Tuning a two-helix minibinder against a secreted actinomycete protein

The starting design is a 71-residue minibinder that lays two helices across the strands and loops of its target, a secreted protein from Actinomycetes.

Target sequence: MFGRRIKAAMFSTALATVLAGTLAAPSAQAAPSAAAAECGVRAHDGRLWCGNHADAPTRYRPVHESDVNGLLKSSFSYFTCWSPGGLHGGGNTTWYRTVPDWSVDGTEGYVPADWVFTPSWFDADPSKYGLRRC

Starting design: SKKERKRLKRKAQNQLNRLLDDHLAERKKRVAALAAAGLSAAEIDEALADPVEKVEKGFLAIEKKLKALSQ

Modelled complex:
Amino acid sequence: MFGRRIKAAMFSTALATVLAGTLAAPSAQAAPSAAAAECGVRAHDGRLWCGNHADAPTRYRPVHESDVNGLLKSSFSYFTCWSPGGLHGGGNTTWYRTVPDWSVDGTEGYVPADWVFTPSWFDADPSKYGLRRC
Amino acid sequence: SKKERKRLKRKAQNQLNRLLDDHLAERKKRVAALAAAGLSAAEIDEALADPVEKVEKGFLAIEKKLKALSQ
Repeated sequence: MFGRRIKAAMFSTALATVLAGTLAAPSAQAAPSAAAAECGVRAHDGRLWCGNHADAPTRYRPVHESDVNGLLKSSFSYFTCWSPGGLHGGGNTTWYRTVPDWSVDGTEGYVPADWVFTPSWFDADPSKYGLRRC
Repeated sequence: SKKERKRLKRKAQNQLNRLLDDHLAERKKRVAALAAAGLSAAEIDEALADPVEKVEKGFLAIEKKLKALSQ
């Protein structure tokens, strides 16, 4: 029975030295979703297409005191325009208007920029980069 | 009555506002703590998946109330 140690060592060694490409773990090169890479205004519709935190709340007005009117369930959305509003946790006053995935009454709502994966230079002046002001 | 329906709508709306405000505050605390502990963005997202599901269930329940009260 104990004469079988060679089999265990052979399996370990043989697997380690086989072609590097054949030992790749499943999805070892699984990229982050393509949605995580896109953040910018698409020329054909003038909308910002960008990632966002899942379940970002939307509000009727671009201030935290406004009633919630919706929820971005998905982590990639389009935003129709931007508005100045209340200071939020991102340290700026930029809010993005969107059609929420889940809506109380079908109205568009505002999301603070710190829930959207826009870089700080975009948030500083979204109109410079093609997103209209609301 | 119309007055009672309006009152119940405001109550449900306040519940929705509080649900999302509490979620945002808790998420900010948890993200900060996990980042300080050295977790990656992907690890943080996985750790927060259960709280996200709970908020969605709460939203849907309150949304149903608001829609019913709006006829």

On the binder's first helix, Arg10, Gln13 and Asn17 gather around the target's Asp67 and Val68 backbone, while Leu16 and Leu20 lean on Val68. Farther along, Asp21 pairs with target Arg59, and Leu24 and Arg27 reach target Trp115. The second helix brings Glu56, Phe59 and Leu60 against target Trp102, and Leu66 against target Val104.

All structures and effects here are computed, not measured, with each outcome drawn from comparing modelled interfaces. Every design is built on the current lead, initially the starting design, and judged against it. Mutations are always in the binder.

1. What do R27L and L60Y do together? Prediction: The pair is computed to be unfavorable. Arg27 hydrogen-bonds to target His53 and rests on Trp115, whereas the shorter, nonpolar leucine finds no lasting partner, and the binder shifts. Tyrosine at position 60 still meets target Trp102, so the lost arginine is the likelier cause.

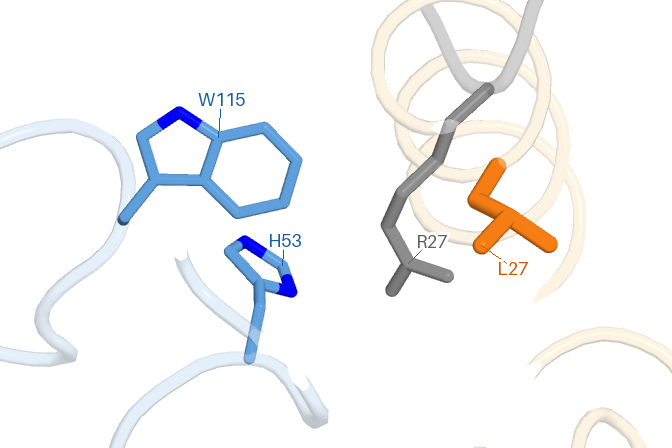
R27L beside target His53 and Trp115, with the old side chain in gray, the new one in orange and target residues in blue. Dashes in these pictures mark polar contacts in a single prediction; the description keeps to bonds found in a majority of the models.

2. How does L20K fare alongside L66M? Prediction: This combination is predicted to be very harmful. Leu20 sits against target Pro57 and Val68, and Leu66 against target Val104, but the mutant has no reliable placement. A charge on a greasy patch is a plausible problem, though the methionine may contribute.

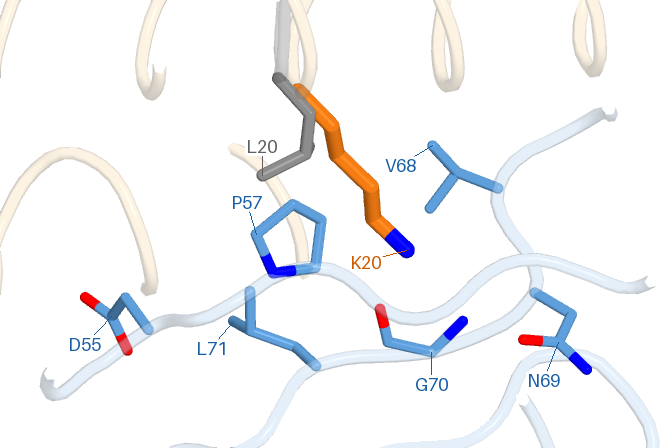
L20K among target residues including Pro57, Val68, Gly70 and Leu71.

3. What about L66D alone? Prediction: It is computed to be strongly unfavorable. With aspartate replacing the leucine that touches target Val104, the binder can no longer be placed with confidence. A short, charged side chain is probably a poor partner for valine, and it also supports a helix less well.

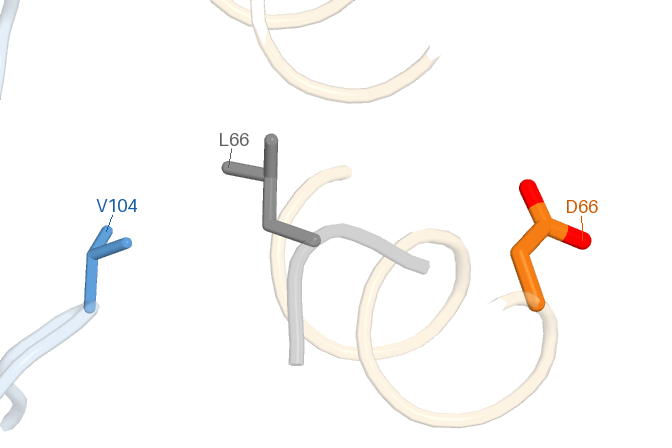
L66D next to target Val104.

4. What happens with L16Y and D21G? Prediction: Together they are predicted to be severely harmful. Leu16 normally touches target Val68, and Asp21 forms a salt bridge with target Arg59. The mutant's position is uncertain, and either the bulkier ring or the flexible, uncharged glycine could be responsible.

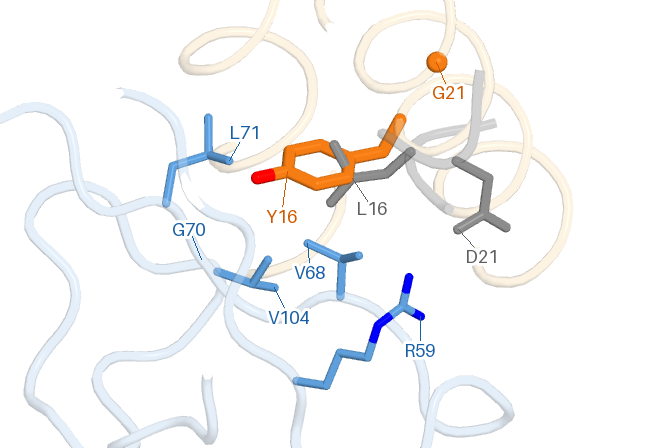
L16Y and D21G with target Arg59, Val68, Gly70, Leu71 and Val104.

5. How does the binder respond to L16W? Prediction: The mutation is computed to be highly unfavorable. Leucine fits beside target Val68, while tryptophan leaves no convincing docked arrangement. Both are hydrophobic, which suggests that size and shape matter at this position.

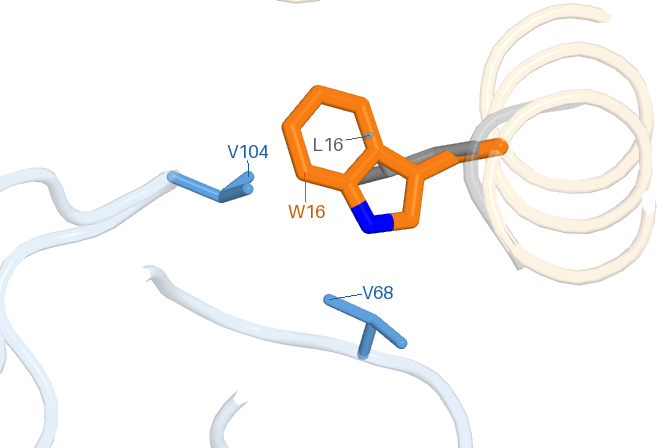
L16W near target Val68 and Val104.

6. What does the charge reversal E63K do? Prediction: It is predicted to be very helpful, and this design becomes the current lead. Glu63, on the second helix, only grazes target Ser103 and Val104. Lysine lies against Ser103 and hydrogen-bonds to its backbone, while binder His23 gains contact with target Asp55. Lysine is longer than glutamate and can donate a hydrogen bond to a backbone carbonyl, which likely explains the gain.

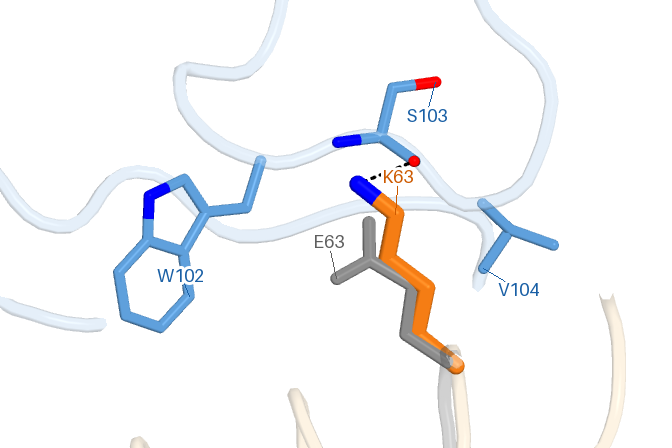
E63K alongside target Trp102, Ser103 and Val104.

7. With Lys63 in place, what is the effect of R27M? Prediction: The swap is computed to be unfavorable. Arginine lies against target His53 and Trp115 and hydrogen-bonds to the histidine. Methionine holds neither, and the binder moves. A long side chain without the polar tip appears insufficient here.

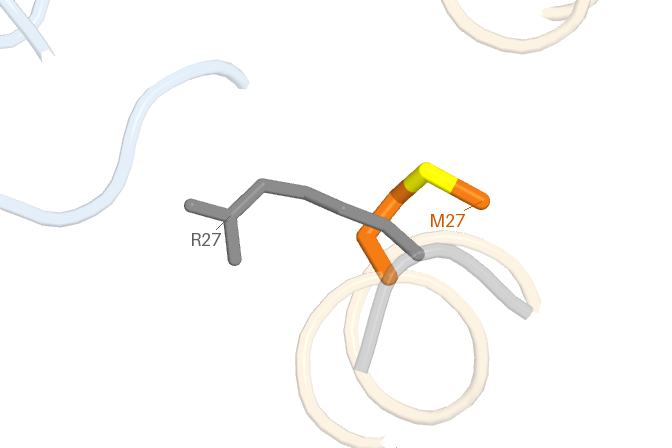
A close view of R27M on the binder.

8. What comes of pairing Q13Y with L48Q? Prediction: These mutations are predicted to be harmful. Gln13 hydrogen-bonds to the target's Val68 backbone. Tyrosine stays against target Asp67 but bonds to target Tyr60 instead. The binder resettles, with Val52 gaining contact with target Asp55 and His23 losing it. Position 48 has no stable partner in either form, so the lost backbone bond is the more obvious suspect.

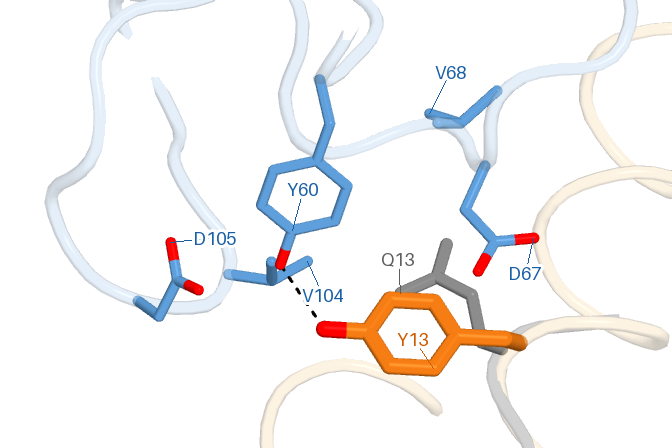
Q13Y with target residues including Tyr60, Asp67 and Val68.

9. How do D21Q and F59S fare? Prediction: They are computed to be strongly unfavorable. Glutamine removes the charge that pairs with target Arg59, and serine removes the ring covering target Gly70, Leu71 and Trp102. No dependable binding geometry remains, and the two losses cannot be separated.

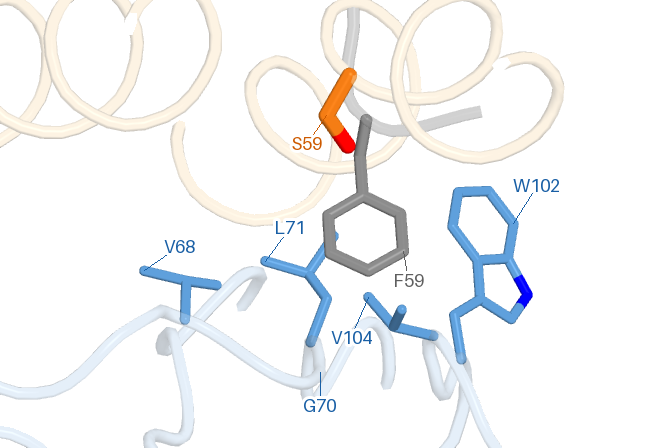
F59S facing target residues including Gly70, Leu71 and Trp102.

10. What follows from K11E and D45A? Prediction: The pair is predicted to be harmless, with no clear gain, so the current lead stays. Position 11 has no regular target partner either way. Ala45 touches target Phe117, unlike the aspartate, while binder His23 bonds to the target's Ala54 backbone and binder Val55 meets target Asp55. Extra contacts do not always make a better design.

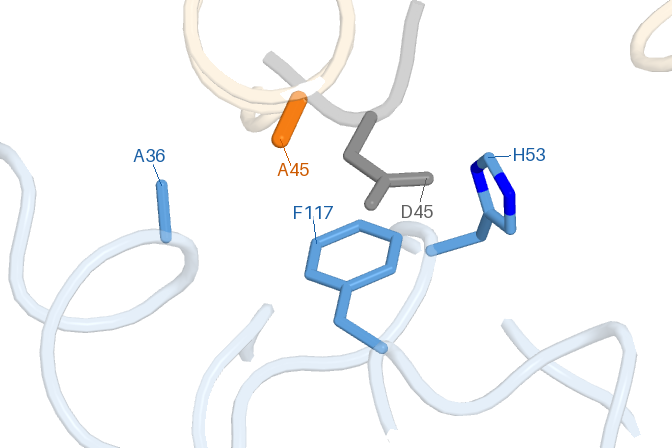
D45A with target Ala36, His53 and Phe117.

11. What is the effect of D50L? Prediction: It is computed to be neutral and is not kept. Neither aspartate nor leucine at this second-helix position consistently reaches the target, which may be why the change matters little. The binder does adjust its seat, bringing Phe59 against target Ser103.

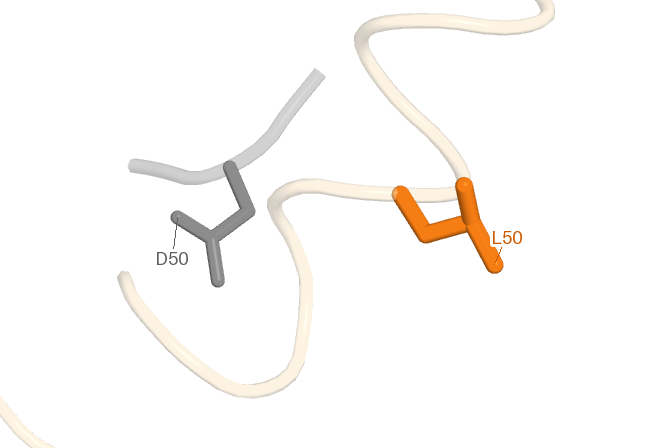
A close view of D50L on the binder.

12. How about V52H with F59L? Prediction: The combination is predicted to be harmful. Val52 bonds to target Asp55 through its backbone; histidine also bonds to Asp55 and adds contact with target Lys73. Leucine at 59 keeps target Trp102 but gives up Gly70 and Leu71. As the binder shifts, its Glu56 and Leu60 leave Trp102 and its Lys63 arrives there. Thinner hydrophobic coverage may outweigh the additions.

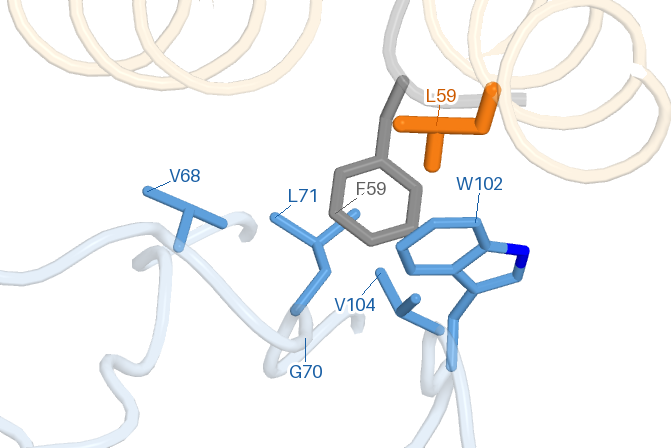
F59L near target Val68, Gly70, Leu71, Trp102 and Val104.

13. What do R27H and E56K do in combination? Prediction: They are computed to be favorable, and both join Lys63 in the current lead. Histidine trades arginine's contacts with target His53 and Trp115 for one with Asp55. Glu56 sits close to that same negatively charged aspartate, and lysine ends the repulsion while staying on target Trp102. In the shifted pose, binder Phe59 exchanges target Gly70 for Ser103, and binder Leu60 leaves Trp102. Charge relief is a plausible explanation, but neither mutation is tested alone.

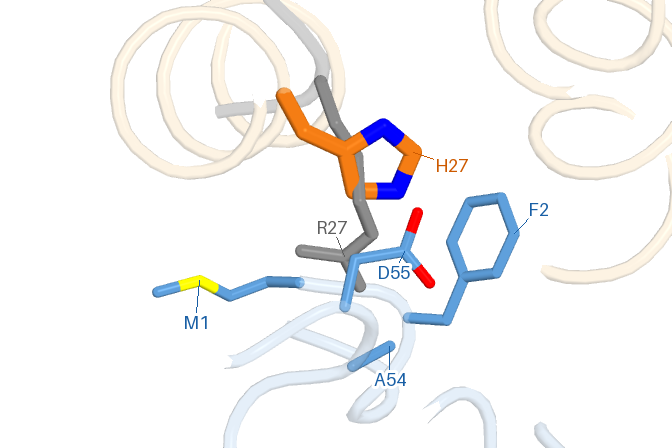
R27H with target Met1, Phe2, Ala54 and Asp55.

14. How does the design take L16I and I44M? Prediction: This pair is predicted to be very harmful. Leu16 contacts target Val68, Ile44 has no persistent target partner, and the mutant cannot be docked with any certainty. Isoleucine branches closer to the backbone than leucine, so a strict shape requirement at 16 would fit, although an effect of Met44 is possible.

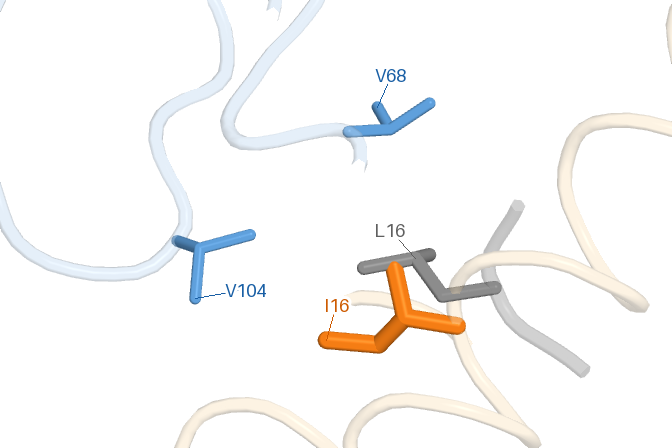
L16I beside target Val68 and Val104.

15. What does L66P do? Prediction: It is computed to be highly unfavorable. Leu66 now only brushes target Val104, yet proline leaves the binder without a trustworthy placement. So light a contact hardly explains that. Proline, like the earlier aspartate, may unsettle the end of the second helix.

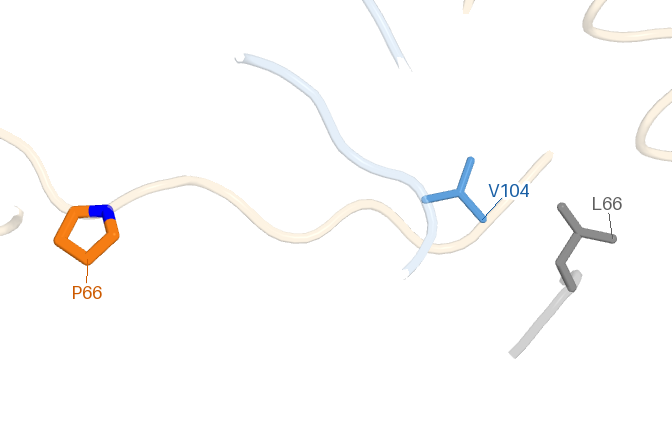
L66P next to target Val104.

16. What happens when F59Y adds a hydroxyl to the ring? Prediction: The mutation is predicted to be severely harmful. Phenylalanine spans target Trp102, Ser103 and Val104. Tyrosine retains only Trp102, and binder Leu16 loses target Val68. There may be no comfortable room for a hydroxyl at the tip of this rigid ring.

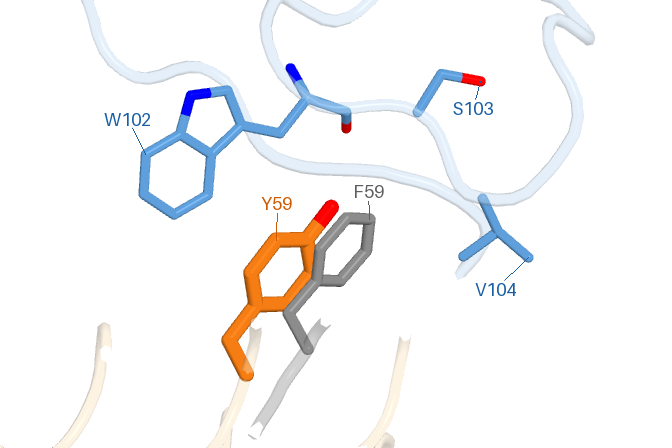
F59Y with target Trp102, Ser103 and Val104.

17. What results from L24G and A32K? Prediction: The pair is predicted to be helpful, and both enter the current lead. Leu24 rests on target Ala56, Pro57 and Trp115, whereas glycine just skims Asp55, Pro57 and Trp115. Lys32 makes a glancing contact with target His53, where alanine had no regular partner. Binder Asn17, Leu20 and His27 gain contacts with target Val68, Gly70 and Ala54, respectively, while Leu16 leaves target Val68 and Leu20 leaves target Pro57. Less bulk may let the first helix settle better, but the credit belongs to the pair.

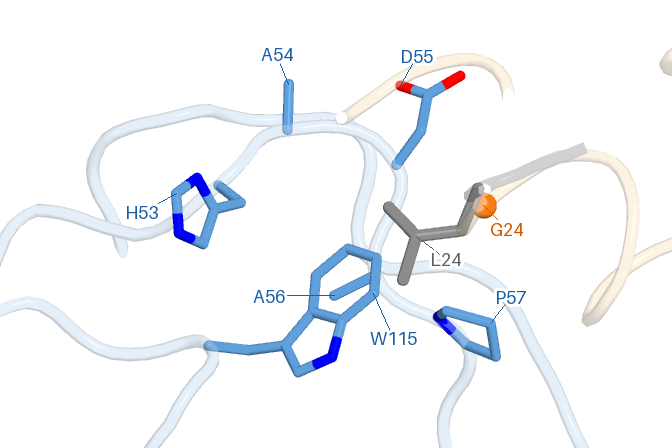
L24G among target residues including Asp55, Ala56, Pro57 and Trp115.

18. How does Q13H compare? Prediction: It is predicted to be harmless but no better, and is not carried forward. Histidine stays against target Asp67 without glutamine's hydrogen bond to the Val68 backbone, and binder Val55 loses target Trp102. That bond seems dispensable here, so its loss alone may not explain design 8.

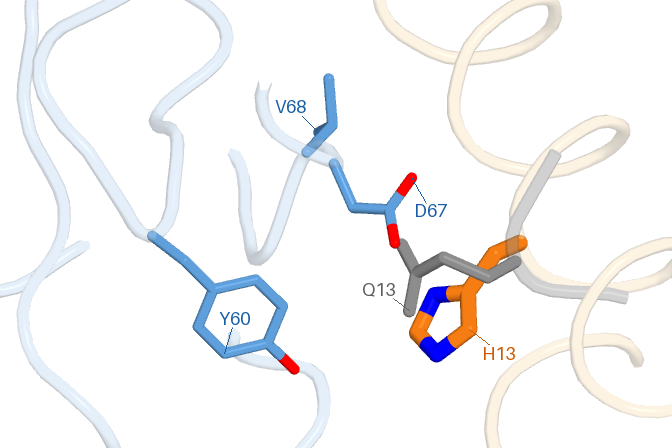
Q13H with target Tyr60, Asp67 and Val68.

19. What do L20M and F59K bring? Prediction: They are computed to be unfavorable. Methionine keeps leucine's contacts with target Val68 and Leu71 and swaps Gly70 for Pro57. Lysine touches target Leu71 and Trp102 but loses phenylalanine's reach to Ser103 and Val104. The binder moves, taking its Val55 and Lys56 off Trp102 and bringing Lys63 onto it. The missing ring is a likely cause, though it is not isolated.

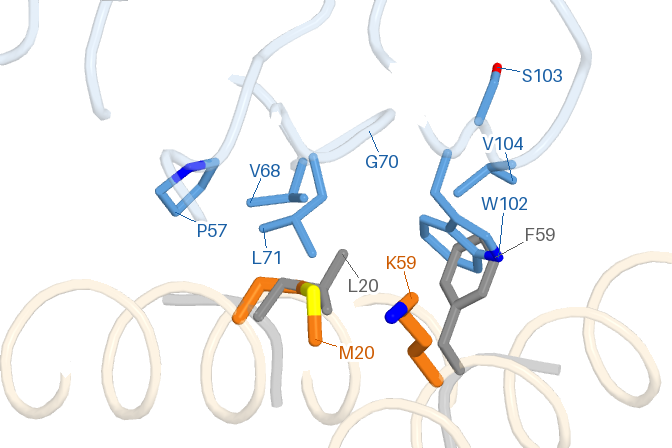
L20M and F59K with target residues including Pro57, Val68, Leu71 and Trp102.

The best of the series is design 17, which carries L24G, R27H, A32K, E56K and E63K. It is computed to be far more favorable than the start, with a confidently modelled interface.

Its sequence: SKKERKRLKRKAQNQLNRLLDDHGAEHKKRVKALAAAGLSAAEIDEALADPVEKVKKGFLAIKKKLKALSQ

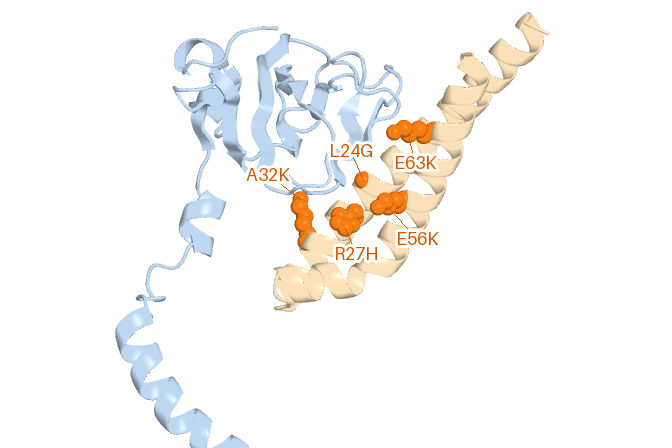
The whole final complex, with the target in pale blue, the binder in pale orange and side chains that differ from the start as orange spheres.

So what does this target want? On the binder's first helix, the predictions favor polar partners around a hydrophobic center. Arg10 and Asp21 form salt bridges with target Asp67 and Arg59, and Gln13 and Asn17 bond to the target's Val68 backbone, though histidine is tolerated at 13. Leu20 covers target Val68, Gly70 and Leu71, while Leu16 meets target Val104. Farther along, His23 and His27 engage target Asp55, and Lys28 rests on target His53 and Trp115. Glycine at 24 is favored together with lysine at 32.

On the second helix, they favor phenylalanine at 59 across target Trp102 to Val104, with binder Val55 and Lys56 also against the tryptophan. Lysine at 63, bonding to the target's Ser103 backbone, gives the clearest gain from a single mutation.

The predictions argue against replacing Leu16 or Phe59, even with close relatives, and against aspartate or proline at 66, methionine at 27 and glutamate at 63. Paired mutations suggest, less firmly, avoiding lysine at 20, loss of the acid at 21, and a negative charge at 56 beside the target's Asp55.